Engineer: The target is a 3-hydroxyacyl-CoA dehydrogenase from Panagrolaimus, possibly just one domain, and the design is a 68-residue minibinder.

Target sequence: MKLVEVIKGQETSDEVYETLLEFCRKVGKSPVRCRDTHGFIVNRLLIPYLLESIRMFERGDASKEDIDTAMKLGTGHPMGPFELCDFIGLDTLKFVVDGWHQRFPEDARFEPSKSMDNLVKDGKMGRKSGEGYHSYFA

Starting binder: GMPVKSVHRQLAATVSPEEQKEAFRDLLADRDKLSPDAVRFLYRMRDALFNPDGTLKPLDEITDVKVN

This is the structural model for those sequences.
Amino acid sequence: MKLVEVIKGQETSDEVYETLLEFCRKVGKSPVRCRDTHGFIVNRLLIPYLLESIRMFERGDASKEDIDTAMKLGTGHPMGPFELCDFIGLDTLKFVVDGWHQRFPEDARFEPSKSMDNLVKDGKMGRKSGEGYHSYFA
Amino acid sequence: GMPVKSVHRQLAATVSPEEQKEAFRDLLADRDKLSPDAVRFLYRMRDALFNPDGTLKPLDEITDVKVN
Repeated sequence: MKLVEVIKGQETSDEVYETLLEFCRKVGKSPVRCRDTHGFIVNRLLIPYLLESIRMFERGDASKEDIDTAMKLGTGHPMGPFELCDFIGLDTLKFVVDGWHQRFPEDARFEPSKSMDNLVKDGKMGRKSGEGYHSYFA
Repeated sequence: GMPVKSVHRQLAATVSPEEQKEAFRDLLADRDKLSPDAVRFLYRMRDALFNPDGTLKPLDEITDVKVN
């Protein structure tokens, strides 16, 4: 993967930070500058999107299969949100969501998902376990 | 898929030792244009990634270098 999210620590000088960024470029990476905040850039945007996709399903607004199809075709995403949840692992996602919810209890974007919590409780972690929101080896 | 805070580990896992060594050489060849802190950082980063014999350290032994 070409992406590297590079965090500037409070004790890191601007000169050291720029040197690290230049090193990343010299080794063929595409560094992006980010603050040390929860999820940096990619996960900070992606995890709320995945949770909202799950909430759409939980409300009965659309099926998991149709949401995956719509996002793949409508945006060009290589995976739909439920396929991506299963690829990441529902236990991994739950760990992150629970941690963000604990840190930011008033932020509705980080509310835990009942369907995800139930799948994890049942050992249905996604691709690695053979089943998550979808079935892979059954 | 979760974010990894350690840039050094990401580099070690995804960039060849040869490419990393070349980048160190290139930056240090122009050390006149770098501050003393940047030069120290580059040497400490190299030592965090590589054993004295020039082989790459195992990933579980790599930690990010702090300046100073």

What does the site look like?

Analyst: It spans a target strand from L3 to K8, a helix from E15 to V27, and nearby loops. All structures and binding outcomes here are computed, not measured.

Engineer: In the first round the template is the starting design. Is it a worse binder after V7I, Q10S, D37Y and L42N?

Analyst: Yes, it is predicted to bind far worse. Binder V7 rests on target V4 and V6, and binder L42 on target T19, while positions 10 and 37 only graze the surface. The variant has no reliable pose, so blame cannot be assigned.

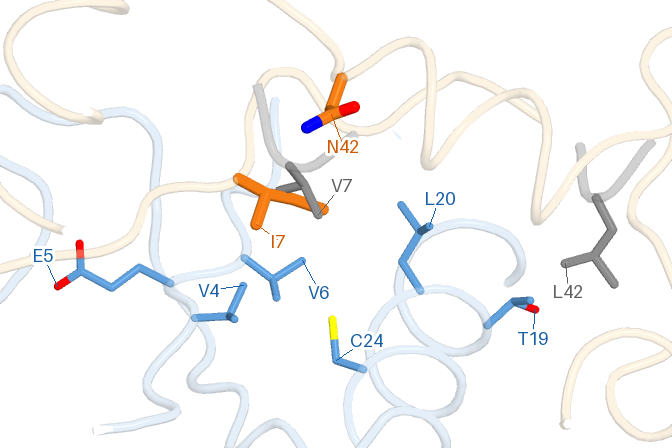
V7I and L42N near target V4, V6 and T19, with old side chains gray, new ones orange and target residues blue. The close-ups each come from a single predicted structure, whose polar contacts are dashed; the description keeps to bonds found in a majority of the models.

Engineer: Claim: a variant with P3N and F41L binds about as well as the template. True or false?

Analyst: False; it is predicted to bind worse. Position 3 moves from target G39 and N43 to I7, and binder M2 leaves target T92 and V96. Position 41 keeps target V16 but trades L20 for T19. Either mutation could be responsible.

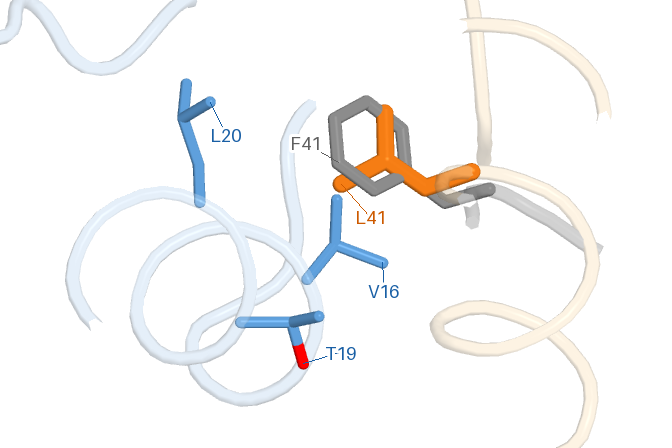
F41L beside target V16, T19 and L20.

Engineer: Does P3N with T14S retain, exceed or fall short of the template's binding?

Analyst: It exceeds it in the prediction and becomes the template. Binder N3 again reaches target I7, and S14 keeps threonine's hydrogen bond to target K29. This time the displaced binder M2 settles on target T12, V16 and Y17, a plausible source of the gain.

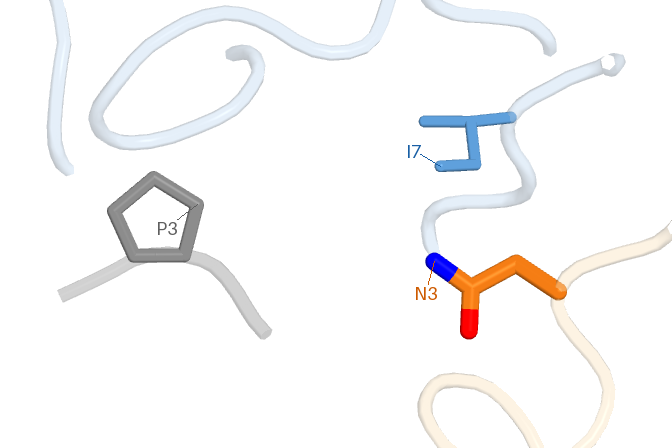
P3N beside target I7, with the old binder overlaid on the new pose.

Engineer: How would G1S, H8M, E19V and Y43D change the interaction?

Analyst: They are predicted to strengthen it, and all carry forward. Binder V19 packs against target V27, a nonpolar partner that glutamate hardly reached. Binder N3 gains hydrogen bonds to the backbone of target E5 and I7. Position 1 stays marginal, and 8 and 43 make no lasting contact, though no mutation is isolated.

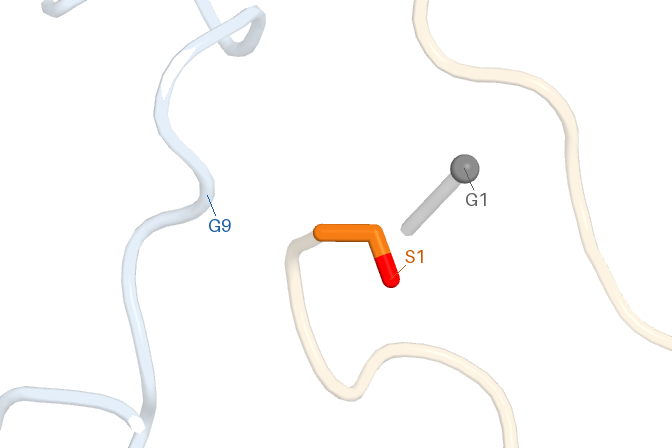
G1S near target G9, with the old binder overlaid on the new pose.

Engineer: What would you anticipate from N3Y with L27A?

Analyst: A large predicted decline. Tyrosine gives up the hydrogen bonds to the target strand and lies on target F40, while binder M2 loses target T12, Y17 and L20. Binder L27 covers target F23 and K26, but the short alanine only brushes K26. Both regions appear to suffer.

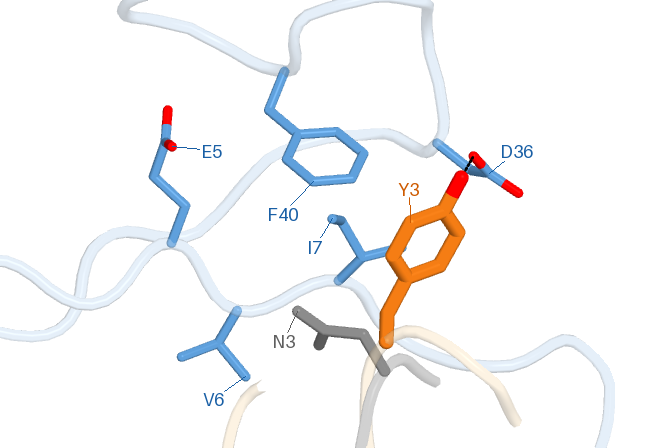
N3Y with target E5, I7 and F40.

Engineer: Is the binder worse after N3L and S14T?

Analyst: Yes, modelled binding is worse. Threonine preserves the bond to target K29. Leucine still touches target I7 but lacks asparagine's amide, and the backbone hydrogen bonds vanish along with much of binder M2's packing. That points toward position 3.

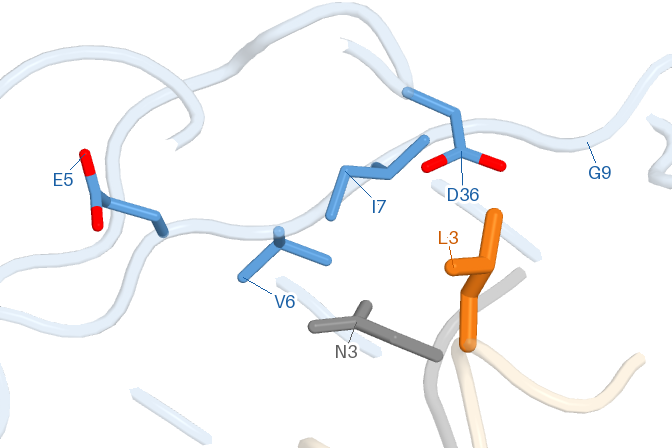
N3L beside target E5, V6 and I7.

Engineer: True or false: V7A with L11R leaves binding about equal.

Analyst: False; the prediction is far worse, without a trustworthy pose. In the template, binder V7 sits on target V4 and L20, and L11 on target F23 and K29. Alanine probably leaves a gap, and arginine would bring positive charge close to that lysine.

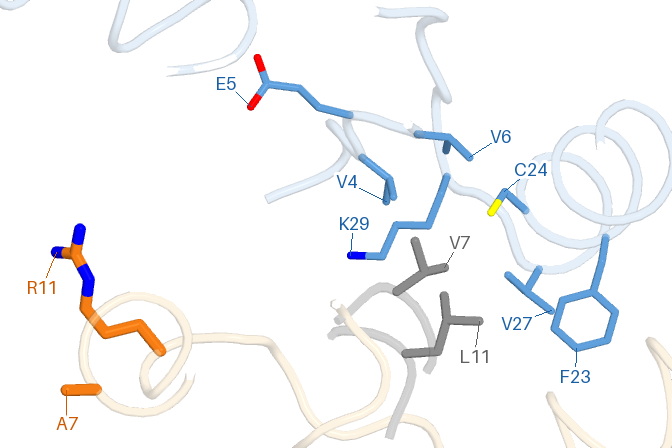
V7A and L11R near target V4, F23 and K29, with the variant overlaid on the earlier pose.

Engineer: Where do Q10E, A23N, L34F and F41L leave binding relative to the template?

Analyst: Far short of it, as computed. Binder positions 10 and 34 start with only glancing contact, whereas A23 lies against target F23, and F41 against target V16 and L20. A polar asparagine may suit the aromatic ring poorly, but no dependable pose is available to check.

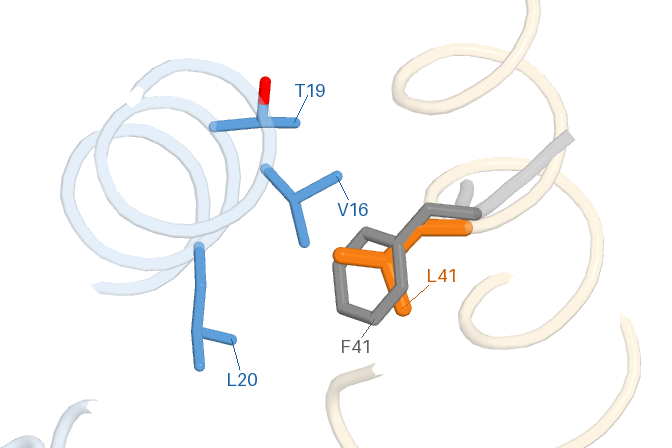
F41L with target V16, T19 and L20.

Engineer: What would N3D, A23E, F24Q and V67A do to the interaction?

Analyst: They are expected to weaken it greatly, and the variant cannot be placed with confidence. Binder A23 and F24, both against target F23, turn polar. Aspartate lacks the side-chain hydrogen-bond donor of binder N3, and alanine shortens binder V67, which touches target T12. Any of these could contribute.

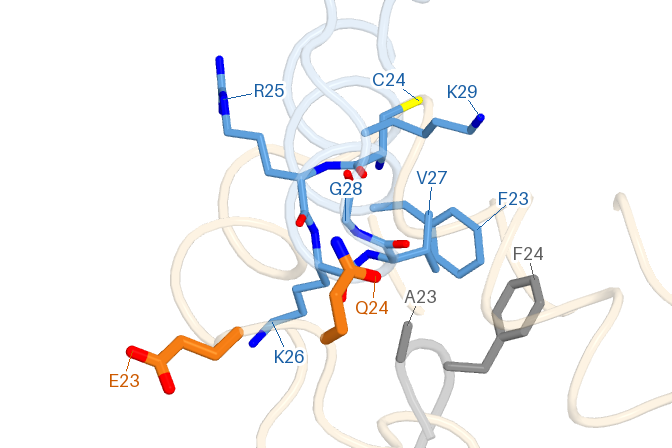
A23E and F24Q near target F23, K26 and V27, with the variant overlaid on the earlier pose.

Engineer: And if you tried D37E with M45F?

Analyst: The prediction is a decline. Binder E37 gains a hydrogen bond to target S13 and packs on V16, but approaches the like-charged target E15. Phenylalanine touches target L20 and F23 just as methionine does. Elsewhere, binder N3 loses its backbone bonds. Charge repulsion or a shift caused by the rigid ring might explain it.

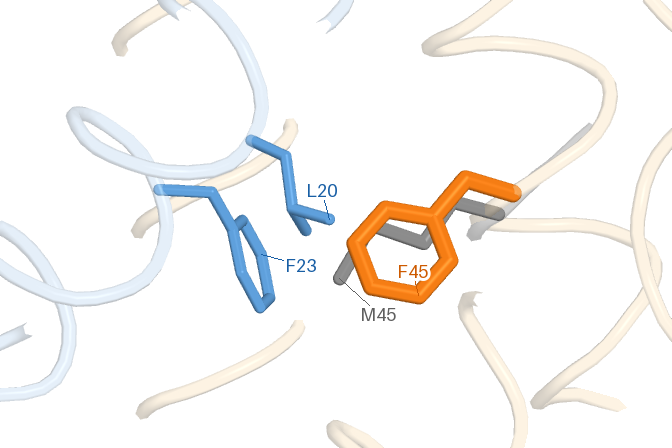
M45F against target L20 and F23.

Engineer: Do N3R, A23L, L27Q and M45Y make a worse binder?

Analyst: Yes, far worse by prediction, with no credible pose. Arginine replaces the binder's compact link to the target strand. The other positions all touch target F23 in the template, so added bulk at 23 and 45, or polarity at 27, may spoil that fit.

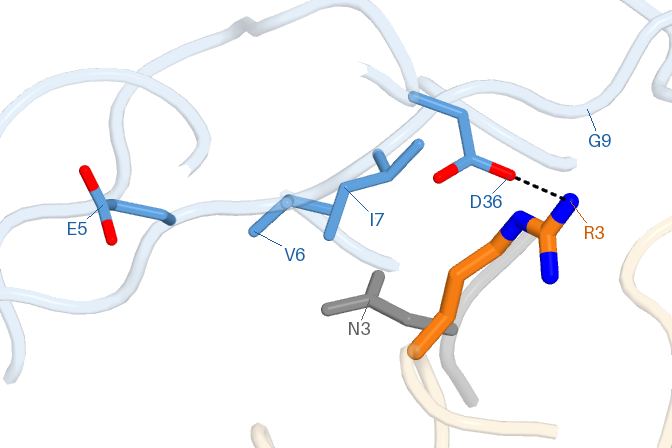
N3R near target E5, I7 and D36.

Engineer: Claim: M2L with A23E binds about like the template.

Analyst: False; predicted binding is far worse. Binder M2 spans target I7, T12, Y17 and L20, while branched leucine keeps only T12. Glutamate touches target F23, K26 and V27 without forming a salt bridge, and binder L27 loses target F23. Methionine's reach and alanine's small size may both matter.

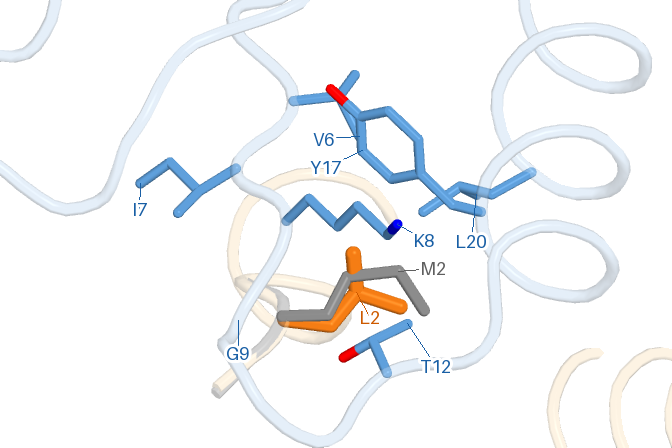
M2L among target I7, T12, Y17 and L20.

Engineer: Does N3S with Q20E match, beat or trail the template?

Analyst: It trails in the model. Binder E20 packs on target F23, which glutamine only skims. Serine keeps target I7 but loses the backbone bonds, and binder M2 slips off target Y17 and L20. Polarity alone seems insufficient at position 3; serine may be too short.

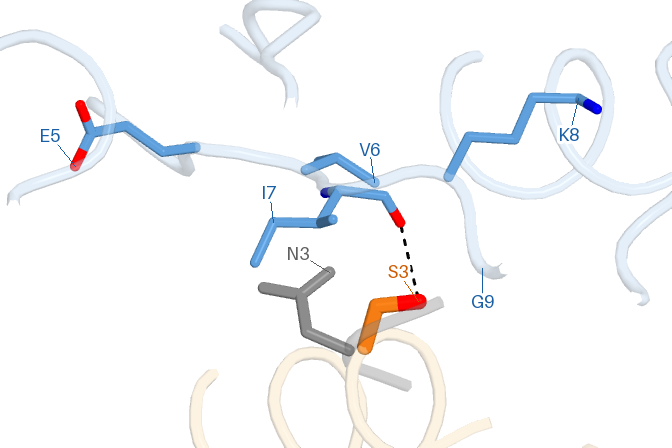
N3S beside target E5, V6 and I7.

Engineer: How would V4Y and S14E affect the interaction?

Analyst: They are predicted to leave it about the same, so the template stays. Binder V4 scarcely meets target L20, but tyrosine packs on L20 and T12, hydrogen-bonding to T12 and the backbone of I7 and G9. Binder E14 forms a salt bridge with target K29. However, binder M2 loses target Y17 and L20, and N3 its bond to target E5, so gains and losses may cancel.

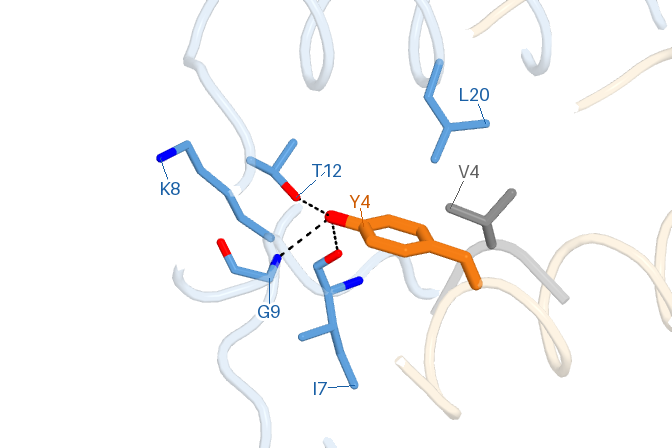
V4Y among target I7, G9, T12 and L20.

Engineer: What do you expect from M2E with F41L?

Analyst: A decline in predicted binding. Binder L41 keeps target V16 and L20 and adds T19. Glutamate at position 2 holds no steady contact, probably because its charge is ill suited to methionine's largely nonpolar niche. Binder S35 also loses its backbone bond to target E15.

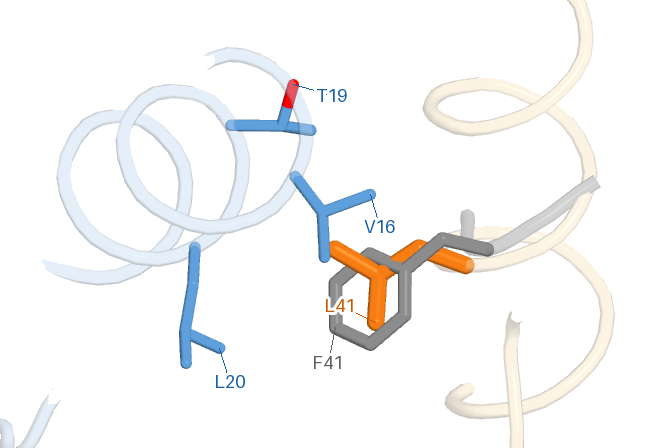
F41L next to target V16, T19 and L20.

Engineer: Is the binder worse after L11V and F41L?

Analyst: No, it is predicted to bind better and becomes the template. Binder V11 keeps target F23 and exchanges K29 for V27, a more natural partner for a hydrocarbon. Binder L41 lies on target T19 and L20, and M2 picks up the V16 it vacates. Earlier variants with F41L all fare worse, but each carries other mutations, so its own effect remains unresolved.

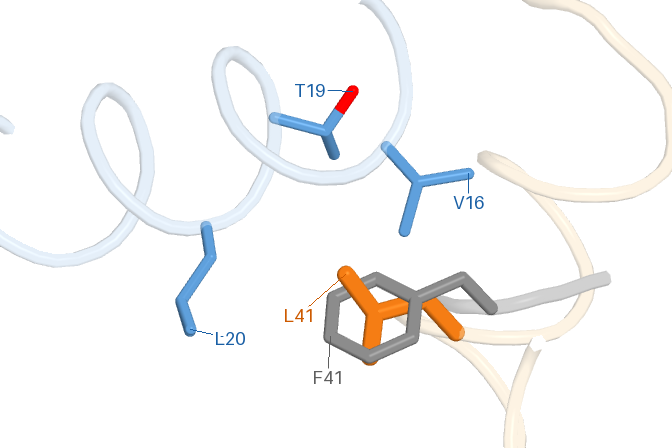
F41L alongside target V16, T19 and L20.

Engineer: True or false: N3L with V11L binds about as well as this template.

Analyst: False; it is predicted to bind far worse. Leucine at 3 again forfeits the backbone bonds, and binder M2 loses target T12, V16 and Y17. Leucine at 11 keeps target F23 but drops V27. The pattern suggests that N3 helps hold M2 in place.

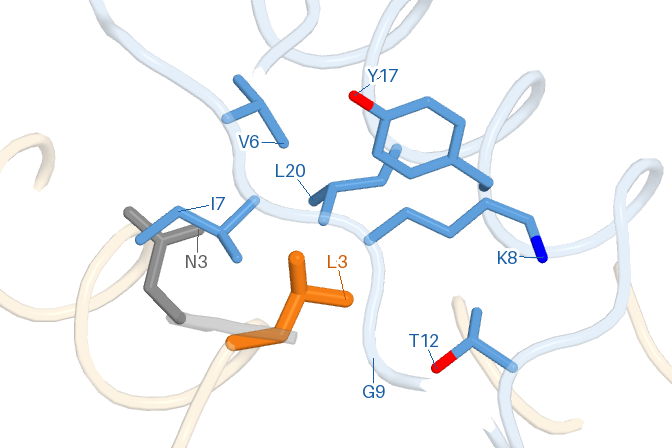
N3L near target I7, T12 and Y17.

Engineer: Which design is best overall?

Analyst: The one from round 16, carrying G1S, P3N, H8M, L11V, T14S, E19V, F41L and Y43D. It has a confidently modelled interface and is predicted to bind far better than the start.

Final binder: SMNVKSVMRQVAASVSPEVQKEAFRDLLADRDKLSPDAVRLLDRMRDALFNPDGTLKPLDEITDVKVN

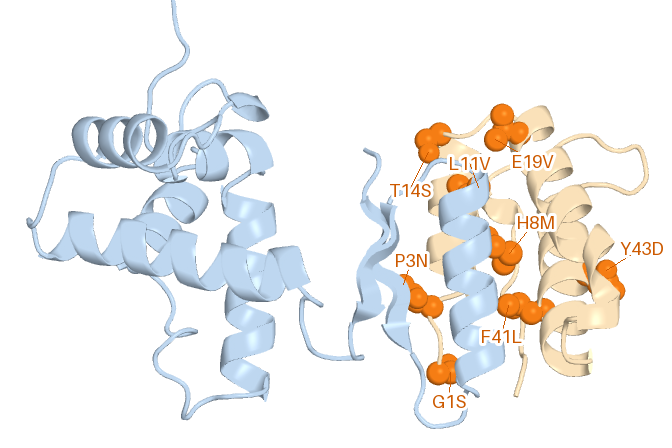
The final complex, with the target pale blue, the binder pale orange and side chains that differ from the start as orange spheres.

Engineer: So what does this target want from a binder?

Analyst: The predictions favor nonpolar cover over its helix, with hydrogen bonds at the edges. At the binder's N-terminus, they prefer flexible methionine at 2, against target T12, V16, Y17 and L20, and asparagine at 3, bonded to the target strand. Binder V7 covers target V4 and L20. Target F23 is surrounded by binder V11, a small A23, and F24, L27 and M45, while valines at 11, 15 and 19 meet target V27. Binder L41 and L42 cover target T19. Binder position 14 suits a polar partner for target K29, and S35 bonds to target E15.

Since mutations always come in groups, the cautions are inferences. The predictions argue against replacing binder M2 or N3, shrinking V7 or L27, adding bulk or polarity at binder positions 23 and 45, and placing like charges near target E15 or K29.